Recognition of an actinomycete ATP/GTP-binding protein by a nanobody

The target, an ATP/GTP-binding protein from Actinomycetes or possibly one domain of it, had this sequence: MALTPAQAAEQAVSFLPLRGPEIGVAPSTDGQGLVGLPVWLWTEVTPETWGPLEQTTAVTGIAVTVRAEATSITWELGDGTVITCNGPGTPYDASYGNAESPDCGHRYTKSSRSQADGVYTVTGTTHWNVVWQIVGTAETGVIATTAQSETQIRIDELQVVSQ

The starting binder was a 124-residue nanobody: QVQLQESGGGLVQTGGSLRLSCKASGRTFSIIFVAWSRQAPGKQREFVASIRWSGGRTYYSGSVKGRFTVSRDNAKETVYLQMNDLKPEDSAVYYCAALVKGGSVRDVDSYDYWGRGTQVTVSS

Backbone model:
Amino acid sequence: MALTPAQAAEQAVSFLPLRGPEIGVAPSTDGQGLVGLPVWLWTEVTPETWGPLEQTTAVTGIAVTVRAEATSITWELGDGTVITCNGPGTPYDASYGNAESPDCGHRYTKSSRSQADGVYTVTGTTHWNVVWQIVGTAETGVIATTAQSETQIRIDELQVVSQ
Amino acid sequence: QVQLQESGGGLVQTGGSLRLSCKASGRTFSIIFVAWSRQAPGKQREFVASIRWSGGRTYYSGSVKGRFTVSRDNAKETVYLQMNDLKPEDSAVYYCAALVKGGSVRDVDSYDYWGRGTQVTVSS
Repeated sequence: MALTPAQAAEQAVSFLPLRGPEIGVAPSTDGQGLVGLPVWLWTEVTPETWGPLEQTTAVTGIAVTVRAEATSITWELGDGTVITCNGPGTPYDASYGNAESPDCGHRYTKSSRSQADGVYTVTGTTHWNVVWQIVGTAETGVIATTAQSETQIRIDELQVVSQ
Repeated sequence: QVQLQESGGGLVQTGGSLRLSCKASGRTFSIIFVAWSRQAPGKQREFVASIRWSGGRTYYSGSVKGRFTVSRDNAKETVYLQMNDLKPEDSAVYYCAALVKGGSVRDVDSYDYWGRGTQVTVSS
């Protein structure tokens, strides 16, 4: 059964190695955070995690050029909070201390002790926009798609003793 | 840019069951979570249940946990609320809502798009 150009484009897009974020979270994935302190969220920026990623692929004799770029990452923080960050985030560095992320962050209000294995599961969903064009024609379109990754973070209670 | 339409409301006796549907249309790829909320006369709208649009993760209010189940049919772009063991206090207008911009999945004020509601009446 012959594919339409749009169907060929959908297949060409499905061949792209689009991934969810290469999750960075401060504290690290096996470090510990504290209730009330900032958590930074980011992805390593590569063609496969943020784009741009461009390929030309033949699908049933139809050559399709696809160009993918990420537009945002939706983060599910494990505590019922969902945020969308319109960029890849800023990697945390120890020189920032307890500063808030300039562009993508969260603060937990409860420890993760009551969660399975004592951790929150943090899920990042990258939203990809893929522009396709049939080679040798003016036929083009846009396909939105997503890719997910997840990690775990332990959040302990902040102990403050004023006396 | 997201439209939601509830259906399935009606009159049911105490202990009975109903299944509500919420059909989404428009830019449905932008939806993160879909929630059910309800509002009884003279009361504030309250969170009932939510489900991740892509499936899997669900949340429930304490008052309905164990009796209500939220689910999704990917092919139909429809979210369901199965309500079992209904009680008179479950009588309300039930609303479907979509979370697009983020927020707290249990906080009705986080939801960006709302349906018009469907009435559920539980008789004694």

The site lay along the target strands bearing T74, E76 and V82, and the loop from G78 to T81 between them. Residues are numbered sequentially along each chain, not by an antibody scheme. All structures and outcomes here are model predictions, plausible but untested by experiment.

At the start, the binder's CDR1 residues I32 and F33 lay against target V82, reaching T74 and E76 respectively. In CDR2, R52 and R57 formed salt bridges with target E76, and Y59 rested on G80. In CDR3, L99 touched target V82, while G103 and V105 made backbone-to-backbone hydrogen bonds with V82 and G80. Each variant was compared with its parent, the best design up to that point.

Replacing R with Y at binder position 52 gave a poorer predicted binder. The arginine had lain against target E76 and paired with its charge, which a neutral tyrosine cannot do. The variant could not be placed reliably on the target, so the lost salt bridge was a likely but unconfirmed cause.

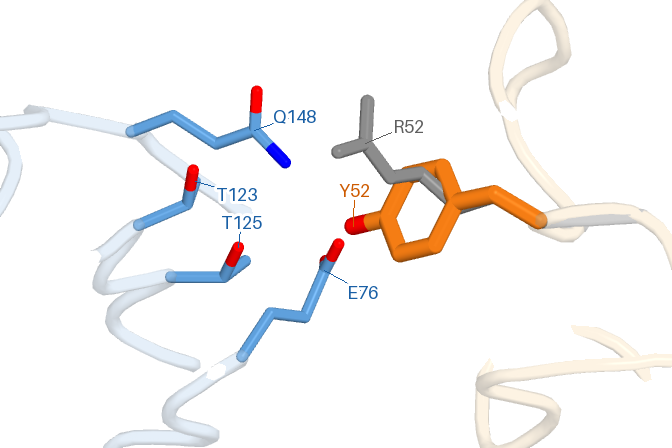
R to Y at position 52, overlaid on the parent's pose near target E76, T123 and Q148, with the old side chain gray, the new one orange and target residues blue. These views use one predicted model apiece and draw its polar contacts as dashes; the description keeps to bonds found in a majority of the models.

With G to M at position 102, in CDR3, the variant ranked lower. The glycine had only grazed target V82. The methionine variant had no dependable modelled position, and the parent's sparse contact did not explain why.

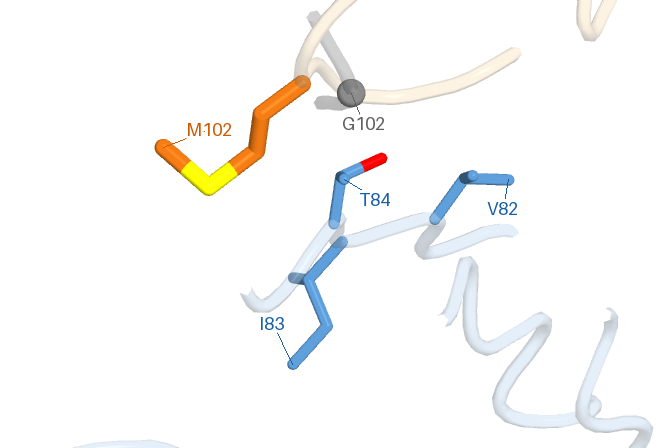
G to M at position 102, overlaid on the parent's pose beside target V82, I83 and T84.

I to L at position 32 left the ranking about level. Isoleucine had touched target T74 and V82, whereas leucine touched only T74. The site apparently tolerated either hydrophobic shape, and the parent kept its isoleucine.

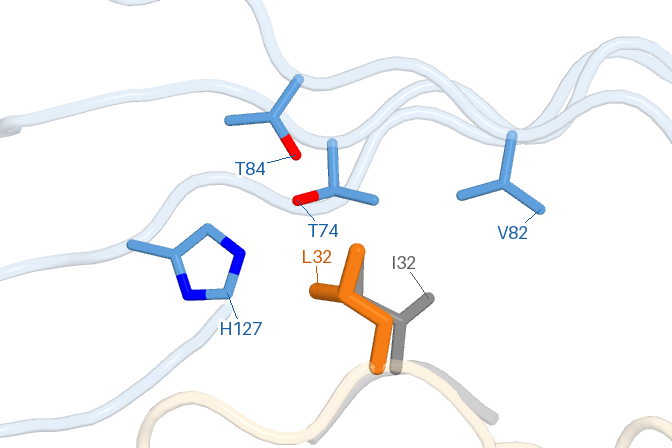
I to L at position 32, with target T74, V82 and T84.

The variant with Y to R at position 59 ranked lower. The tyrosine had rested on target G80, where the absence of a side chain leaves the backbone open to a flat ring. A flexible, charged arginine was probably a poorer cover, although the model settled on no clear arrangement.

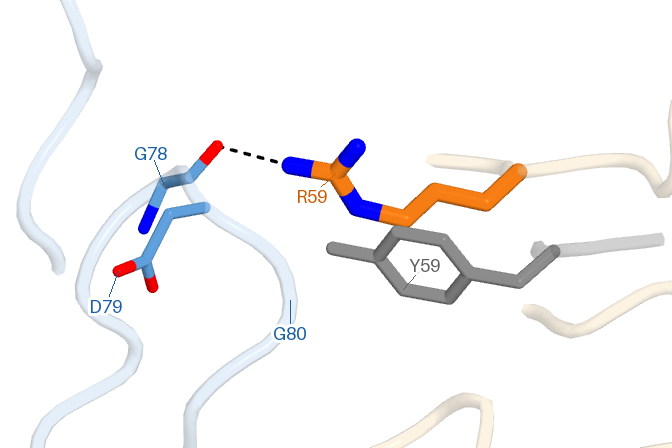
Y to R at position 59, with target G78, D79 and G80.

F to Y at position 33 made a better predicted binder. Phenylalanine had packed against target E76 and V82. Tyrosine kept the V82 contact and hydrogen-bonded to E76, suggesting that a hydroxyl on the ring suited this boundary between a nonpolar side chain and an acidic one. This variant became the parent.

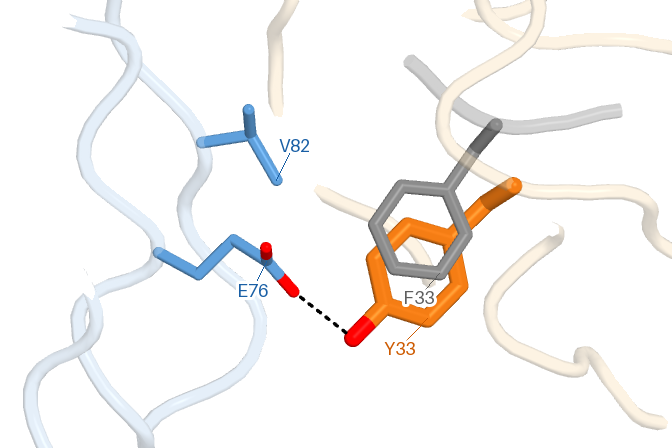
F to Y at position 33, with target E76 and V82.

On that parent, G to R at position 102 ranked far lower. The glycine's light touch on target V82 gave way to a complex too uncertain to interpret. A long, positive side chain seemed unwelcome here, but no contact showed the reason.

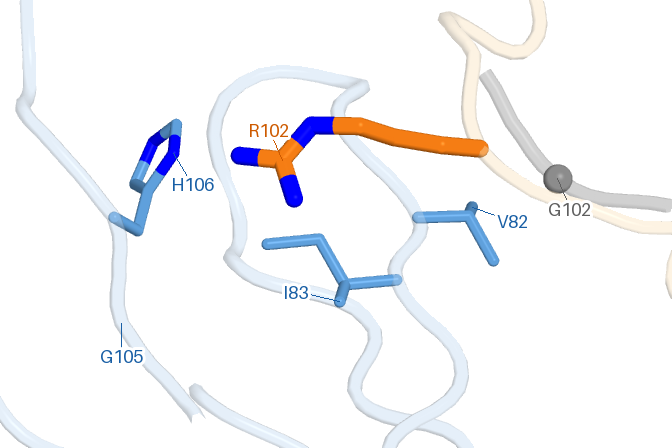
G to R at position 102, with target V82, I83 and H106.

R to Y at position 52, now in the presence of Y33, produced a far poorer predicted binder. The charge pair with target E76 was again removed, and again no trustworthy placement emerged. The hydrogen bond from binder Y33 to the same glutamate apparently could not stand in for it.

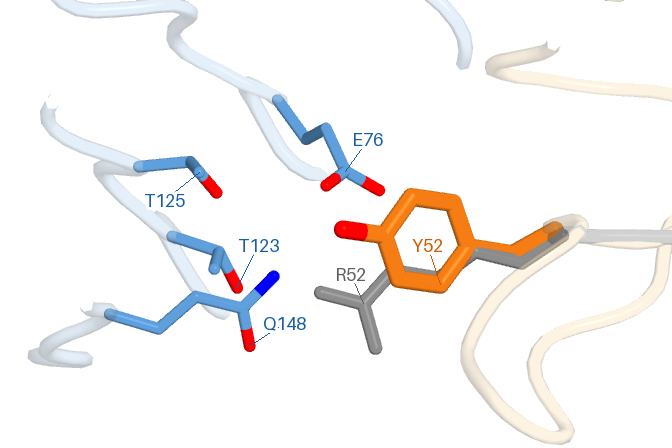
R to Y at position 52, overlaid on the Y33 parent's pose near target E76, T123 and Q148.

Y to V at position 59 ranked far lower, with the binder's location left in doubt. Valine is hydrophobic but short and branched, and probably could not span the surface of target G80 as the ring had.

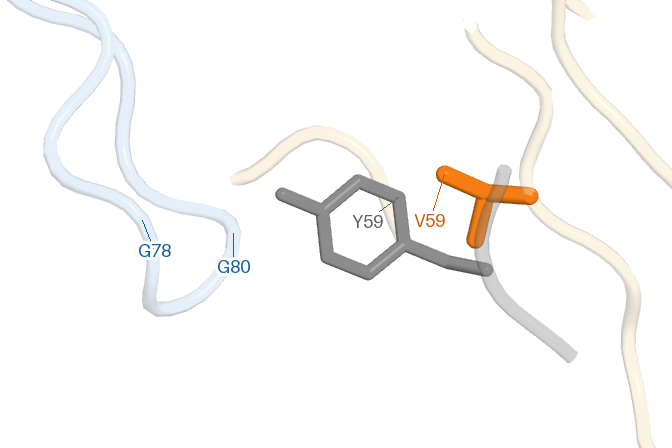
Y to V at position 59, with target G78 and G80.

A far better predicted binder came from G to E at position 102. Where glycine had merely brushed target V82, glutamate packed against I83 and hydrogen-bonded to the backbone of T84. Its methylene groups can lie on a nonpolar neighbor while its carboxylate can accept a hydrogen bond, a combination that methionine and arginine lack. That may explain why it alone of the three helped. E102 was carried forward alongside Y33.

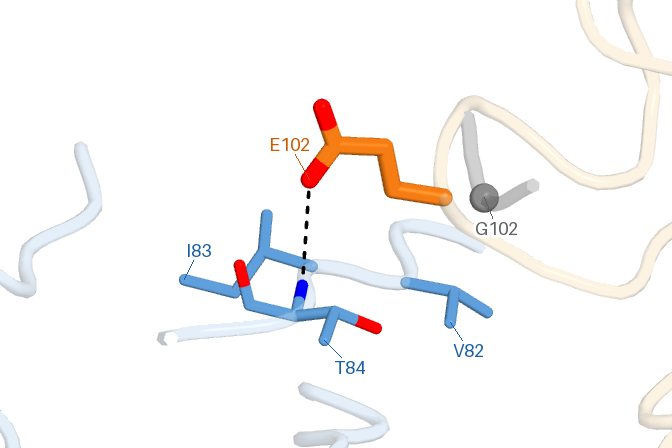
G to E at position 102, with target V82, I83 and T84.

With Y to W at position 59, the variant ranked higher. Tyrosine had covered target G80, and the broader tryptophan extended over D79 as well. Elsewhere, binder R57 gained a hydrogen bond to target Q115. Taken with the arginine and valine results, this suggested that the loop favored a wide aromatic face. W59 joined Y33 and E102 in the parent.

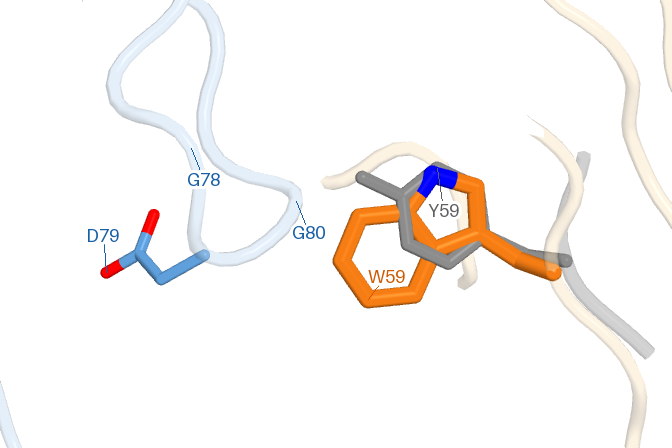
Y to W at position 59, with target G78, D79 and G80.

E to Y at position 102 ranked far lower. The replacement removed the glutamate that had engaged target I83 and T84, and the model offered no firm alternative fit. Since methionine, arginine and tyrosine all fared badly, a compact acidic group seemed to matter more here than added bulk.

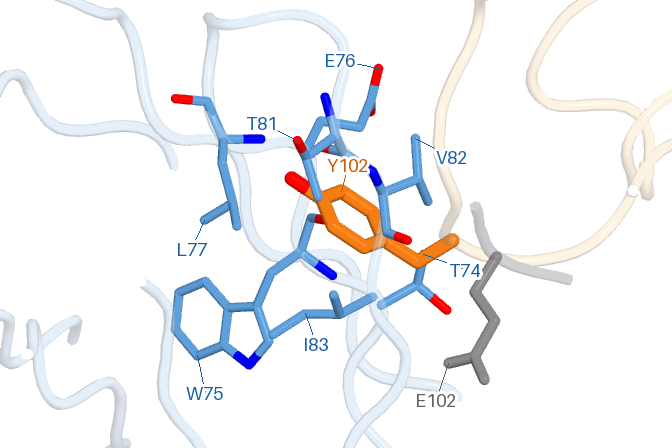
E to Y at position 102, overlaid on the parent's pose near target T81, V82 and I83.

The variant with Y to L at position 33 was a far poorer predicted binder and could not be positioned with confidence. In this parent the tyrosine made only marginal contact with target E76, so direct contacts did not account for so large a drop. The ring may have helped support the surrounding binder loops.

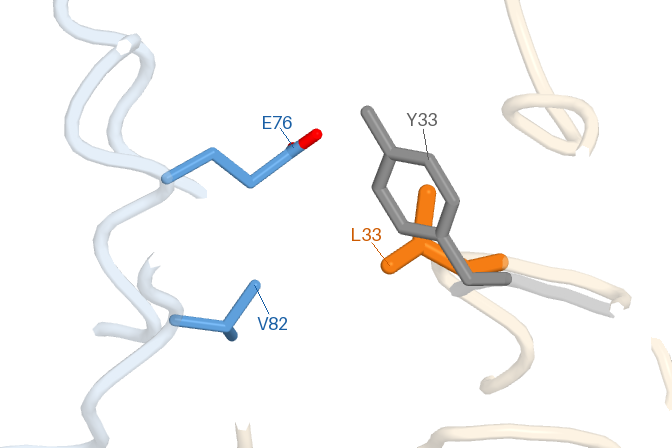
Y to L at position 33, with target E76 and V82.

R to Y at position 106, in CDR3, ranked far lower. The arginine had hydrogen-bonded to the backbone of target D79, despite lying near the like charge of target K110. Tyrosine scarcely reached D79. Binder Y33 regained contact with V82, but W59 lost its packing on both D79 and G80. The weakened hold on this loop probably outweighed any relief from charge repulsion.

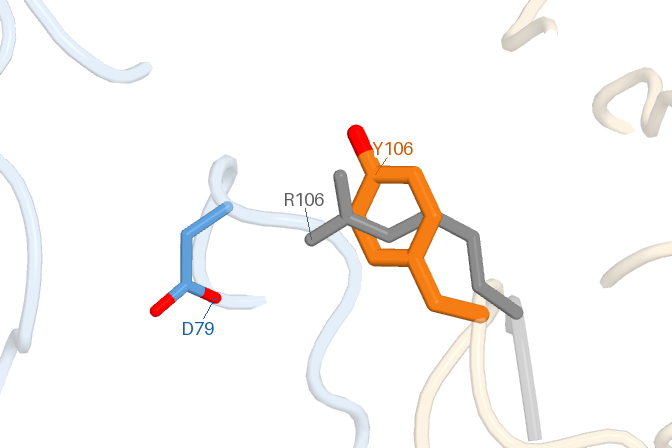
R to Y at position 106, with target D79.

R to L at position 52 gave a far poorer predicted binder, with no well-defined complex. Leucine could offer target E76 a nonpolar surface, but had neither the reach nor the charge for the arginine's salt bridge.

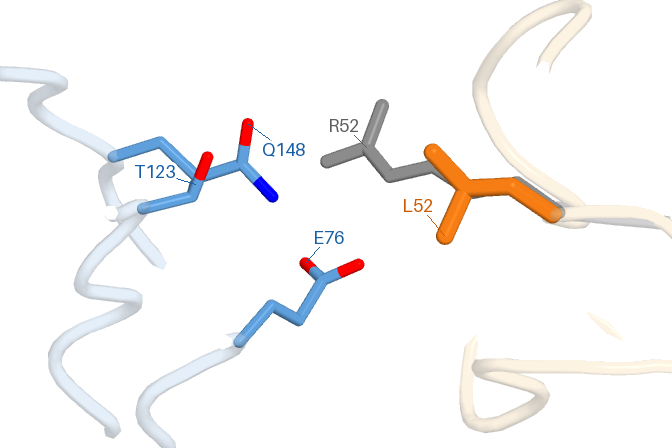
R to L at position 52, overlaid on the parent's pose near target E76, T123 and Q148.

R to M at position 52 also ranked far lower, and its placement was similarly uncertain. Methionine resembles the long, flexible stem of arginine without its charged tip. Aromatic, branched and unbranched neutral residues had thus all done worse, pointing to the charge pair with target E76 as the feature that mattered.

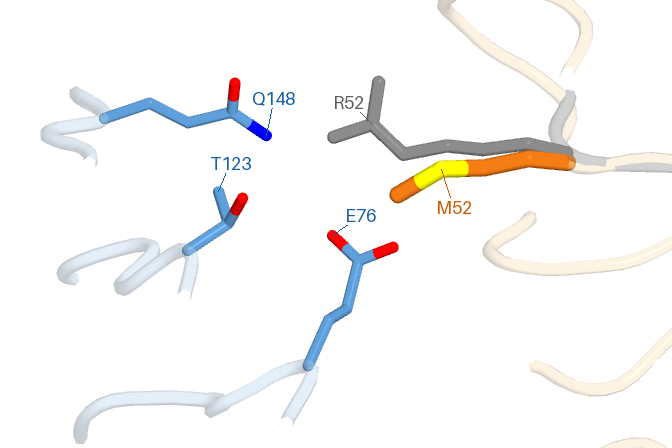
R to M at position 52, overlaid on the parent's pose near target E76, T123 and Q148.

With G to A at position 103, the variant was a far poorer predicted binder. The glycine had joined its backbone to that of target V82 by a hydrogen bond. An added methyl group might crowd that close approach or disfavor the loop's conformation, but the modelled complex was too doubtful to tell which.

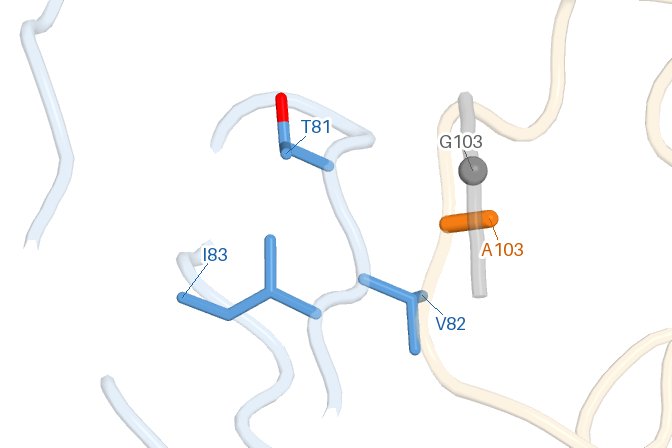
G to A at position 103, overlaid on the parent's pose beside target T81, V82 and I83.

K to R at position 101 ranked far lower, although it preserved the positive charge. The lysine had hydrogen-bonded to target T84 through its own backbone, which arginine could in principle also do. No convincing fit was found, and the known contacts left the loss unexplained.

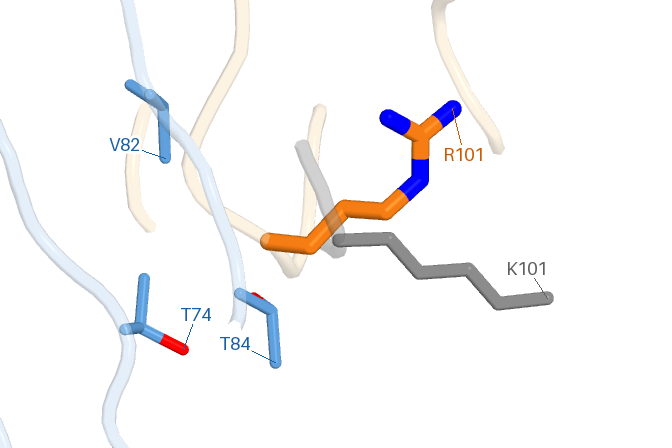
K to R at position 101, overlaid on the parent's pose near target T74, V82 and T84.

The best design overall carried F to Y at position 33, Y to W at position 59 and G to E at position 102. It ranked far higher than the starting nanobody, and its predicted interface was of moderate confidence.

Its sequence was: QVQLQESGGGLVQTGGSLRLSCKASGRTFSIIYVAWSRQAPGKQREFVASIRWSGGRTWYSGSVKGRFTVSRDNAKETVYLQMNDLKPEDSAVYYCAALVKEGSVRDVDSYDYWGRGTQVTVSS

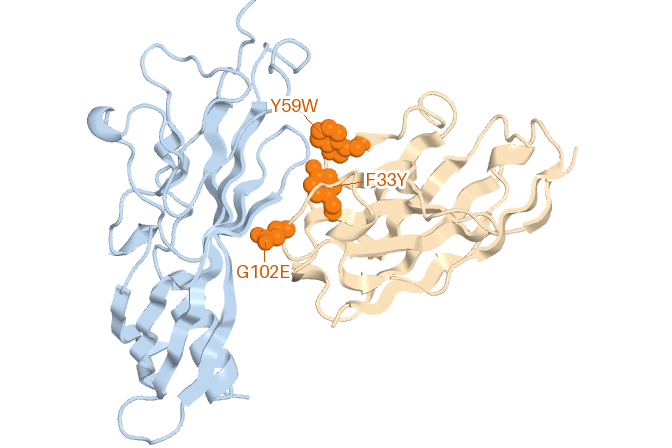
The whole final complex, with the target pale blue, the binder pale orange and the side chains that differ from the start as orange spheres.

The predictions favored a binder that followed the target's exposed backbone from D79 to T84. Binder K101, G103, V105 and R106 hydrogen-bonded along this stretch, and glutamate at 102 added a bond to T84 and packing on I83. Target E76 called for arginine at binder position 52, and the D79 and G80 loop for a broad aromatic ring at 59, best of all tryptophan. Binder R57 reached target G78 and Q115, while hydrophobic I32 and L99 covered V82. Position 33 favored an aromatic residue, tyrosine over phenylalanine, and position 32 accepted leucine as well as isoleucine.

The predictions argued against neutral residues at 52, giving up the ring at 33 or 59, and methionine, arginine or tyrosine at 102. They also disfavored tyrosine at 106, and even the conservative replacements of alanine at 103 and arginine at 101, where CDR3 met the target through its own backbone.